# Shaping a nanobody to a fungal Roadblock/LAMTOR2 protein

The starting design was a 120-residue nanobody directed at a Roadblock/LAMTOR2 domain-containing protein from Agaricomycetes. Every structure and binding outcome described here was computed, not measured.

Target sequence: MLMLSTLHTLLSQVLSSPNLHTAVLLTPSGELVSSASEPARPKDEVRIIVGLCGEVWQETREQGCGMVDSELGRIIVLPVDEFEDGPEQVFSEEHQPLMLLALNATDAVEWDELQSKGKALATHLAKPLSKFRELMTVPKPSPSTTAATSPAPPRP

Starting nanobody: EVQLVESGGGLVQPGRSLTLSCAASGFTVSEYGMGWYRQAPGKQRELVAAILFGMTSYIDSVRGRFTISRDNAKNSIYLQMNSLRPEDTALYYCARIDFDDETDELYVYWGQGTQVTVSS

This is the structural model for those sequences.
């Protein structure tokens, strides 16, 4: 079941104290959806990372990944979207991913580890969010989705 | 228990506005995908607007005229319908949209619906 508390839990599970210490999920326009960080991390630093990630994505979306070595440490920005076979999807102002995932870590975390953990989490999130995309895109009226049936009625 | 109770439907003239409300109980609306579906007589129920984690979406026929919103303090969602047309006539359902990541299936819980009739 996809809930906001589930997103927070998944973001928290990617963390590896003390070095991989912040994970953030954003809309493509840079609005914060969910975050997880070590308890001691100042909220102002999380807000700075949110703003930076939006700008990093704007500059790197055609490459499909952003990597920044900053005063706040290493930051990777990854698209959360359904992945096709072959070359990475090309993103643009007119073709944005479902969401953005960012990880912030110290220099002790290798870039390959950040990328591996980030892609694994992004892939896990992409399935439920891609079903939301089906609801949100301009449809041809789909004669069926495999899942659009009423569940058992809620208990009164 | 999970309940969705729609209200605010009625008979209105074309070009007028109407606000539908959905009071939810048994769960927190901000934790889930929420939406408005409609069903005209003889037609399939269709999604018209959805909200998930602050993102909103609309089908083309209502974009720019309808606005979905959420009031977390009242645990409610709303549909502001402007510039109503006769083709908007339908039974409107509030829905909670669940994704089960173990089965990769989408489940929808509906309310009872509220009738909107747009007619001269």
């Amino acid at each position: 079941m996809l809930m906001l508390s589930t997103l927070h839990t998944l973001l928290s599970q990617v963390l590896s104290s003390p070095n991989l210490h912040t994970a953030v999920l954003l809309t493509p326009s840079g609005e914060l959806v969910s975050s997880a960080s070590e308890p001691a991390r100042p909220k102002d630093e999380v807000r700075i990372i949110v703003g930076l990630c939006g700008e990093v994505w704007q500059e790197t979306r055609e490459q499909g990944c952003g990597m920044v070595d900053s005063e706040l440490g290493r930051i990777i920005v990854l698209p959360v979207d359904e992945f096709e076979d072959g070359p990475e999807q090309v993103f643009s102002e007119e073709h944005q991913p479902l969401m953005l995932l960012a990880l912030n870590a110290t220099d002790a975390v290798e870039w390959d580890e950040l990328q591996s953990k980030g892609k694994a989490l992004a892939t896990h999130l992409a399935k439920p969010l891609s079903k939301f995309r089906e609801l949100m895109t301009v449809p041809k009226p789909s004669p069926s989705t495999t899942a659009a049936t009423s569940p058992a009625p809620p208990r009164p | 228990e999970v309940q969705l109770v729609e209200s605010g439907g009625g008979l209105v003239q074309p070009g007028r506005s109407l606000t539908l409300s959905c009071a939810a109980s048994g769960f927190t609306v901000s934790e889930y995908g929420m939406g408005w579906y409609r069903q005209a007589p003889g037609k399939q129920r269709e999604l018209v607007a959805a909200i998930l984690f602050g993102m909103t979406s609309y089908i083309d026929s209502v974009r720019g005229r309808f606005t979905i919103s959420r009031d977390n303090a009242k645990n409610s969602i709303y549909l502001q319908m402007n510039s109503l047309r006769p083709e908007d006539t339908a039974l409107y359902y509030c829905a909670r949209i669940d994704f089960d990541d173990e089965t990769d299936e989408l489940y929808v819980y509906w309310g009872q619906g509220t009738q909107v009739t747009v007619s001269s």

Numbering runs sequentially along each chain and follows no antibody scheme.

The nanobody sat across the target's N-terminus and the helix spanning K127 to M136. In CDR1, E31 hydrogen-bonded to target L4 and S5. In CDR2, F53 lay against target L2, M3, L4, L7, V33 and M99, while A50 and L52 covered target F132. In CDR3, F99 formed backbone hydrogen bonds with target M1 and L2 while leaning on the helix, and D104 made a salt bridge with target K127.

## Trial 1: F to I at position 99

Changing F to I at position 99 in CDR3 was predicted to boost binding, and the variant became the parent sequence, the base for further substitutions. Isoleucine kept the backbone hydrogen bond to target L2 and the packing against P128 and K131, but gave up M1 and K127. Binder F53 newly reached target L129, so the smaller side chain may have let neighbouring parts of the interface settle.

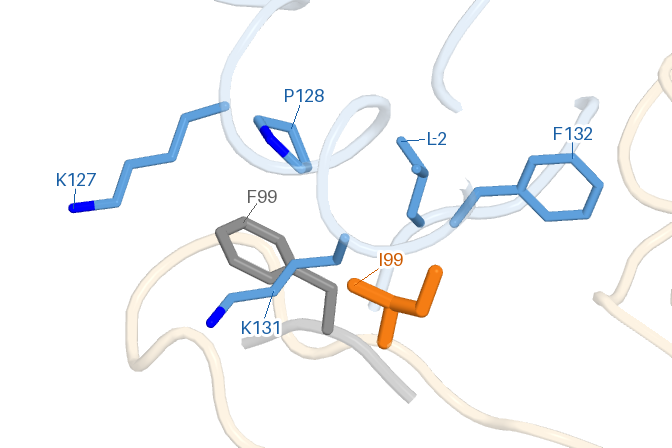
F to I at position 99, with the old side chain in gray, the new in orange, and target L2, K127, P128, K131 and F132 in blue. These views use one predicted model apiece and draw its polar contacts as dashes; the discussion ignores those that don't recur across predictions.

## Trial 2: Y to F at position 32

Y to F at position 32 in CDR1 left predicted binding about the same and was not kept. Both rings rested on target M3, suggesting that the tyrosine hydroxyl contributed little.

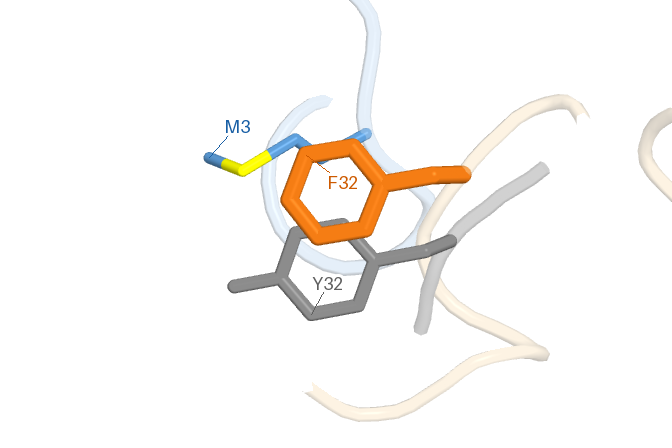
Y to F at position 32, beside target M3.

## Trial 3: S to L at position 57

With S to L at position 57 in CDR2, the design scored above the parent sequence and replaced it. Serine had touched target F132 and M136. Leucine added L135, although binder L47 lost contact with target M136. The longer side chain probably covered this hydrophobic face of the helix more fully.

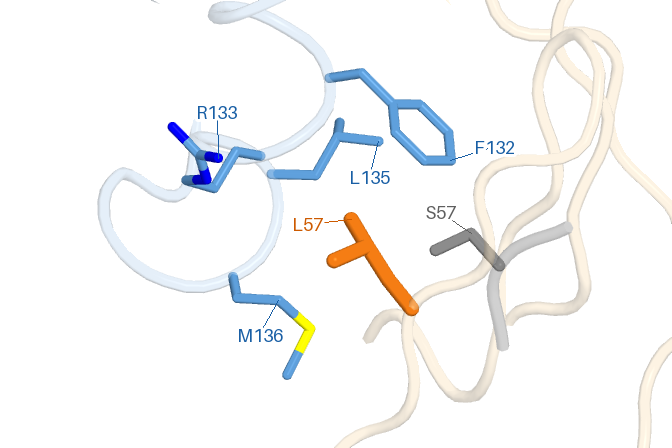
S to L at position 57, with target F132, R133, L135 and M136.

## Trial 4: D to F at position 101

Predicted binding was far weaker after D to F at position 101 in CDR3, and the parent sequence stood. Aspartate had hydrogen-bonded to the backbone of target M1 and touched P128. The variant could not be placed reliably on the target, so its contacts offered no explanation.

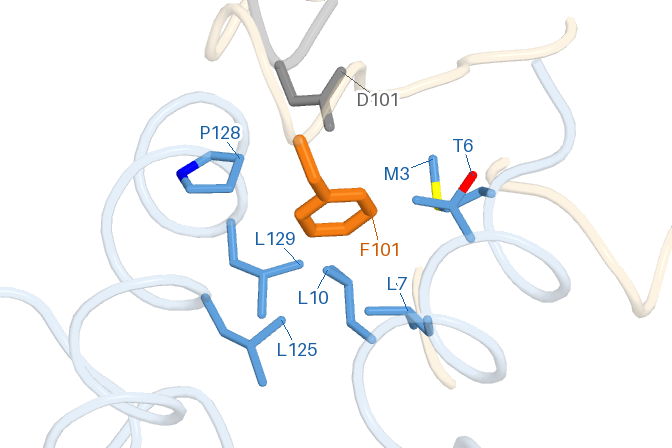
D to F at position 101, with target T6, L7, L10, L125 and P128.

## Trial 5: L to G at position 52 and L to M at position 106

Together, L to G at position 52 in CDR2 and L to M at position 106 in CDR3 were predicted to boost binding, and both were carried forward. Glycine largely withdrew from target F132, while binder F53 gained that contact and left target L4 and L7. Methionine packed against target L135, which leucine had only grazed, and binder D104 gained a backbone hydrogen bond to target K131. Room around F132 or closer contact with L135 could have helped, but the two effects were not separated.

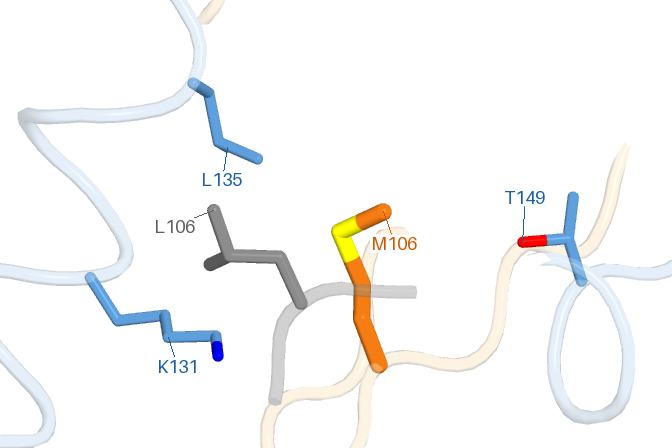
L to M at position 106, with target K131, L135 and T149.

## Trial 6: E to D at position 102

E to D at position 102 in CDR3 scored level with the parent sequence, which was retained. Glutamate had no consistent partner and aspartate only brushed target K127, so shortening this acidic side chain apparently mattered little.

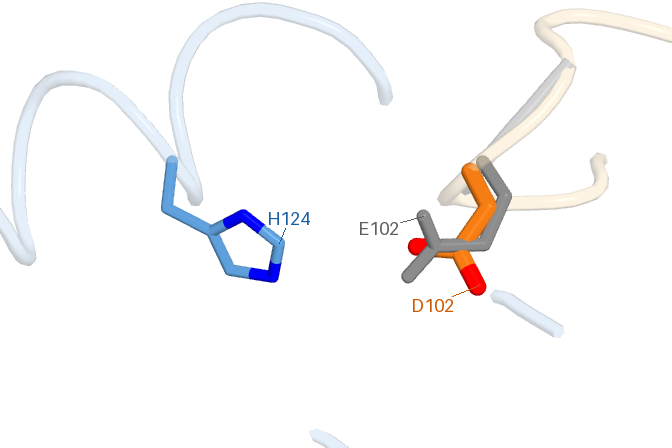
E to D at position 102, near target H124.

## Trial 7: D to L at position 101

D to L at position 101 made little difference to predicted binding and was set aside. Leucine lost the hydrogen bond to target M1, but still packed against M1 and P128 and extended to L2 and T6. Binder D104 lost its salt bridge with target K127. The added nonpolar contact may have roughly offset the polar losses.

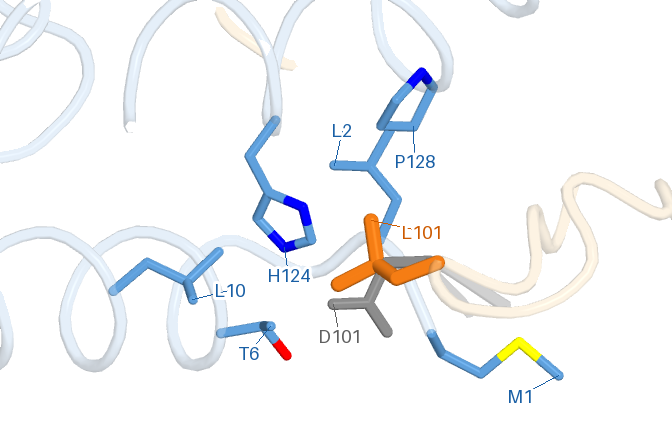
D to L at position 101, with target M1, L2, T6 and P128.

## Trial 8: F to M at position 53

F to M at position 53 in CDR2 was predicted to diminish binding sharply and was rejected. The ring had joined target L2 and M3 at the N-terminus to L129 and F132 on the helix. No dependable pose emerged with methionine, whose slim, flexible chain may be a poor replacement for a broad, rigid ring between these surfaces.

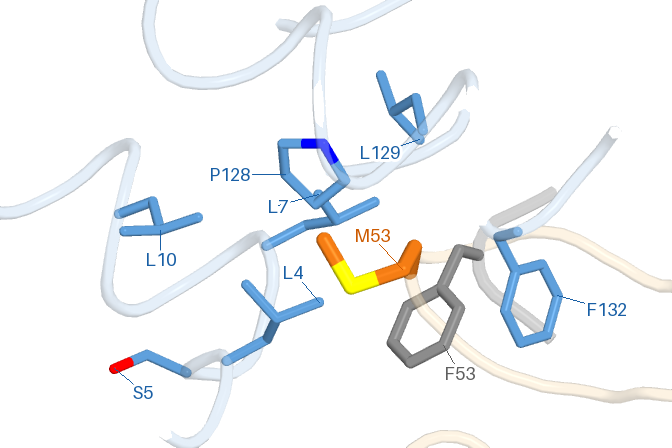
F to M at position 53, with target L4, L7, L129 and F132.

## Trial 9: D to F at position 98

The variant with D to F at position 98 in CDR3 scored far below the parent sequence and was dropped. Aspartate had lain against target M1, and with phenylalanine the binding mode became uncertain. The ring might have crowded the target's terminus or altered the loop, but the contacts did not establish a cause.

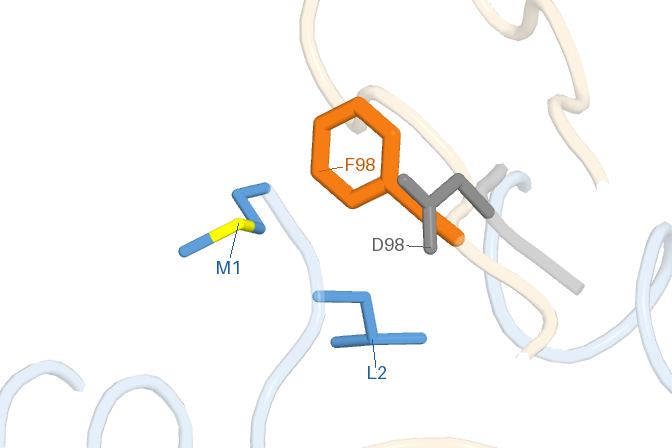
D to F at position 98, beside target M1 and L2.

## Trial 10: L to Q at position 57 and Y to T at position 107

Pairing L to Q at position 57 with Y to T at position 107 in CDR3 left predicted binding essentially unchanged, and neither was kept. Glutamine held on to target M136 but lost F132 and R133, while threonine gave up a marginal contact with target R155. The pose shifted and binder I99 gained contact with target P128, perhaps compensating.

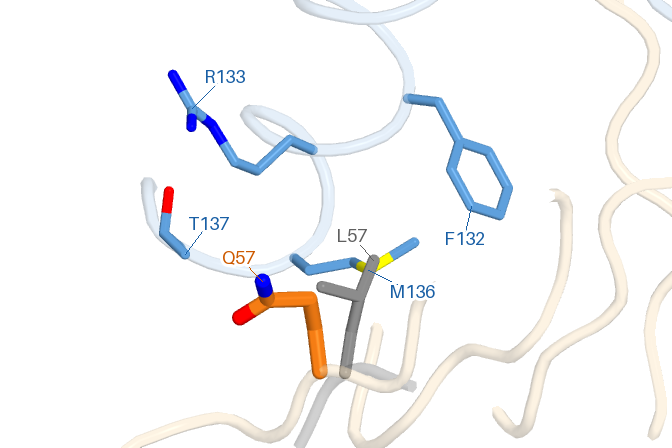
L to Q at position 57, with target F132, R133, M136 and T137.

## Trial 11: E to T at position 31 and D to Y at position 104

Predicted binding was much weaker with E to T at position 31 in CDR1 and D to Y at position 104 in CDR3, so both were discarded. Threonine preserved the backbone hydrogen bond with target L4 but lost the bonds to S5. Tyrosine lay against target K127 and P128, without aspartate's salt bridge to K127 or backbone hydrogen bond to K131. New packing apparently failed to repay the polar losses, though either substitution could have been responsible.

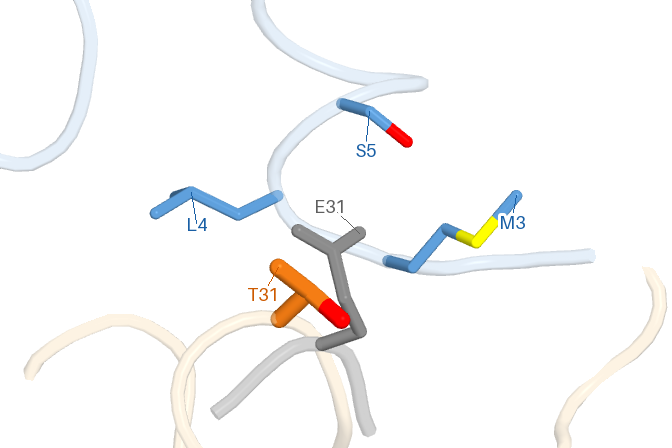
E to T at position 31, with target M3, L4 and S5.

## Trial 12: G to S at position 54

G to S at position 54 in CDR2 scored far below the parent sequence and was not adopted. Glycine had skimmed target T27 and V33, and the serine variant had no trustworthy pose. The site may lack room for a side chain, or the turn may need backbone angles that favor glycine.

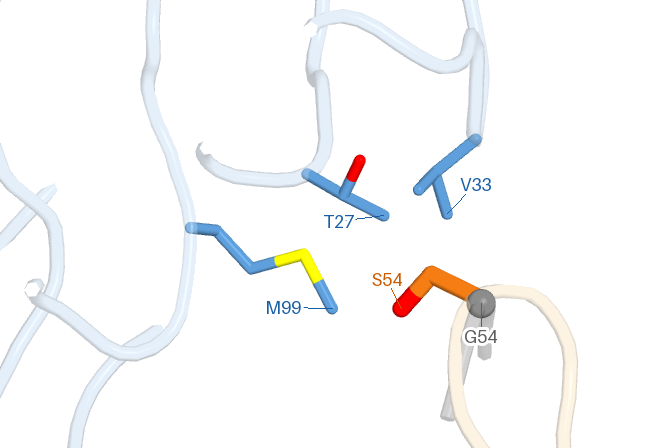
G to S at position 54, with the variant laid onto the earlier design's pose near target T27, V33 and M99.

## Trial 13: D to F at position 101

Made on the current parent sequence, D to F at position 101 was predicted to boost binding and was kept. The hydrogen bond to target M1 disappeared, but the ring retained packing against M1 and P128 and added L2, T6, L10 and L125. Binder F53 also regained target L4. Phenylalanine reached nonpolar residues that leucine had not, which may explain why this exchange paid off.

The same substitution had scored far below its parent sequence in trial 4. Only positions 52 and 106 distinguished the two backgrounds, so its predicted effect seemed to depend on one or both, by a route the contacts did not reveal.

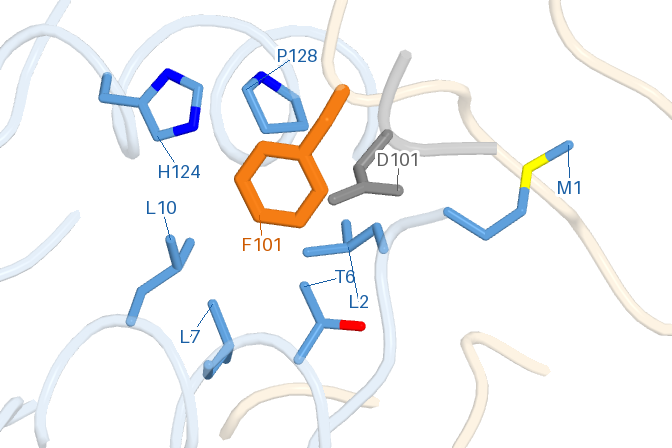
D to F at position 101, with target M1, L2, T6, L10 and P128.

## Trial 14: L to Q at position 57

On its own, L to Q at position 57 scored about even with the parent sequence, and leucine stayed. Glutamine lost target F132 but still lay along R133 and M136. Its methylene groups can supply some nonpolar packing, suggesting that reach mattered here more than a fully hydrophobic side chain.

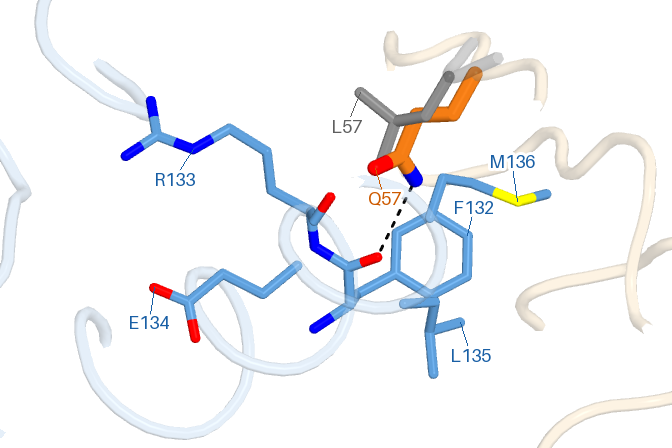
L to Q at position 57, alongside target F132 through M136.

## Trial 15: D to S at position 100 and M to P at position 106

D to S at position 100 and M to P at position 106, both in CDR3, gave stronger predicted binding and entered the parent sequence. Aspartate had scarcely met target M1 and P128, whereas serine made a backbone hydrogen bond to target K131, as did binder T103. Proline kept only slight contact with target L135, and binder F101 lost target L2 and L125. A loop better arranged around K131, possibly stiffened by proline, may have outweighed the lost packing. Neither substitution was tested alone.

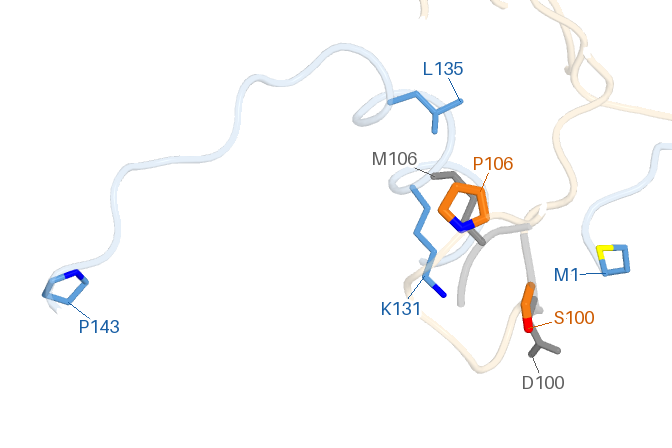
D to S at position 100 and M to P at position 106, with target M1, K131, L135 and P143.

## Trial 16: G to L at position 52 and L to N at position 57

Combining G to L at position 52 with L to N at position 57 was predicted to diminish binding, and the parent sequence was retained. Leucine reclaimed target F132, while binder F53 left it for target L4, L7 and V33. Asparagine touched target M136 but lost F132 and R133. The pattern suggested that binder L52 and F53 competed for the same surface, although asparagine's short reach could also explain the decline.

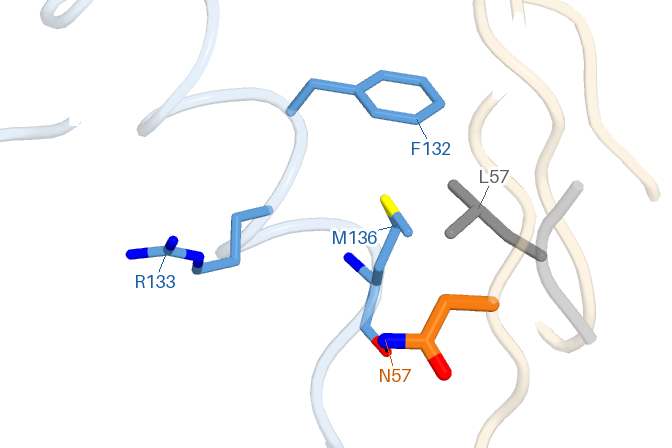
L to N at position 57, with target F132, R133 and M136.

## Trial 17: G to R at position 33

After G to R at position 33 in CDR1, predicted binding was far weaker, and glycine was kept. Arginine pressed against target F132, which glycine had only approached, but the pose moved and binder L57 lost target R133. Although binder F53 and F101 gained contacts near the target's N-terminus, the bulky, charged side chain probably disturbed the fit against the helix.

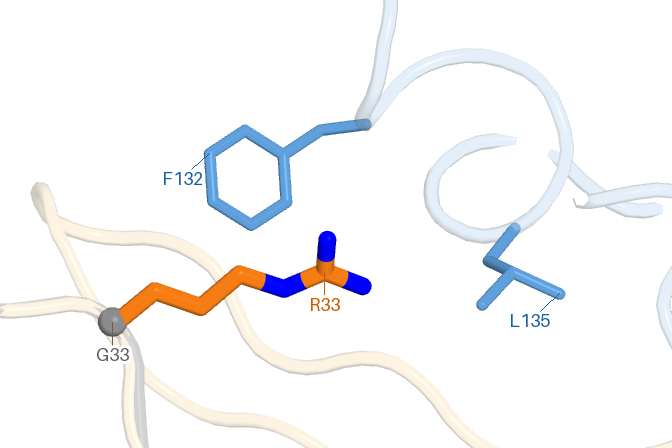
G to R at position 33, with the old binder laid onto the new pose beside target F132 and L135.

## The final design

The best design was the one from trial 15, which scored far above the start and had a confidently predicted interface. It carried L to G at position 52, S to L at 57, F to I at 99, D to S at 100, D to F at 101 and L to P at 106.

Final nanobody: EVQLVESGGGLVQPGRSLTLSCAASGFTVSEYGMGWYRQAPGKQRELVAAIGFGMTLYIDSVRGRFTISRDNAKNSIYLQMNSLRPEDTALYYCARIDISFETDEPYVYWGQGTQVTVSS

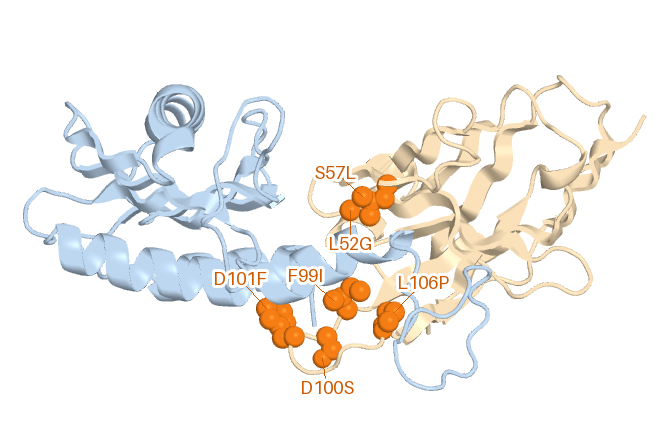
The whole final complex, with the target in pale blue, the binder in pale orange and side chains that differ from the start as orange spheres.

## What this target wants from a binder

The predictions favored nonpolar side chains that span the target's N-terminus and the helix around P128 and F132. Binder F53, I99 and F101 each touched both regions. Phenylalanine was preferred to methionine at 53 and isoleucine to phenylalanine at 99, while the ring at 101 was favored only after positions 52 and 106 had changed. Farther along the helix, position 57 suited leucine or the similarly long glutamine, lying against target M136.

Polar contacts flanked this core. Binder E31 hydrogen-bonded to target L4 and S5, and binder S100, T103 and the acidic D104 gathered around target K131. Serine at 100 was favored in company with proline at 106.

The predictions argued against enlarging the binder's glycines at 33 and 54, placing phenylalanine at 98, or replacing the acidic residues at 31 and 104 together. They also disfavored restoring leucine at 52 alongside asparagine at 57.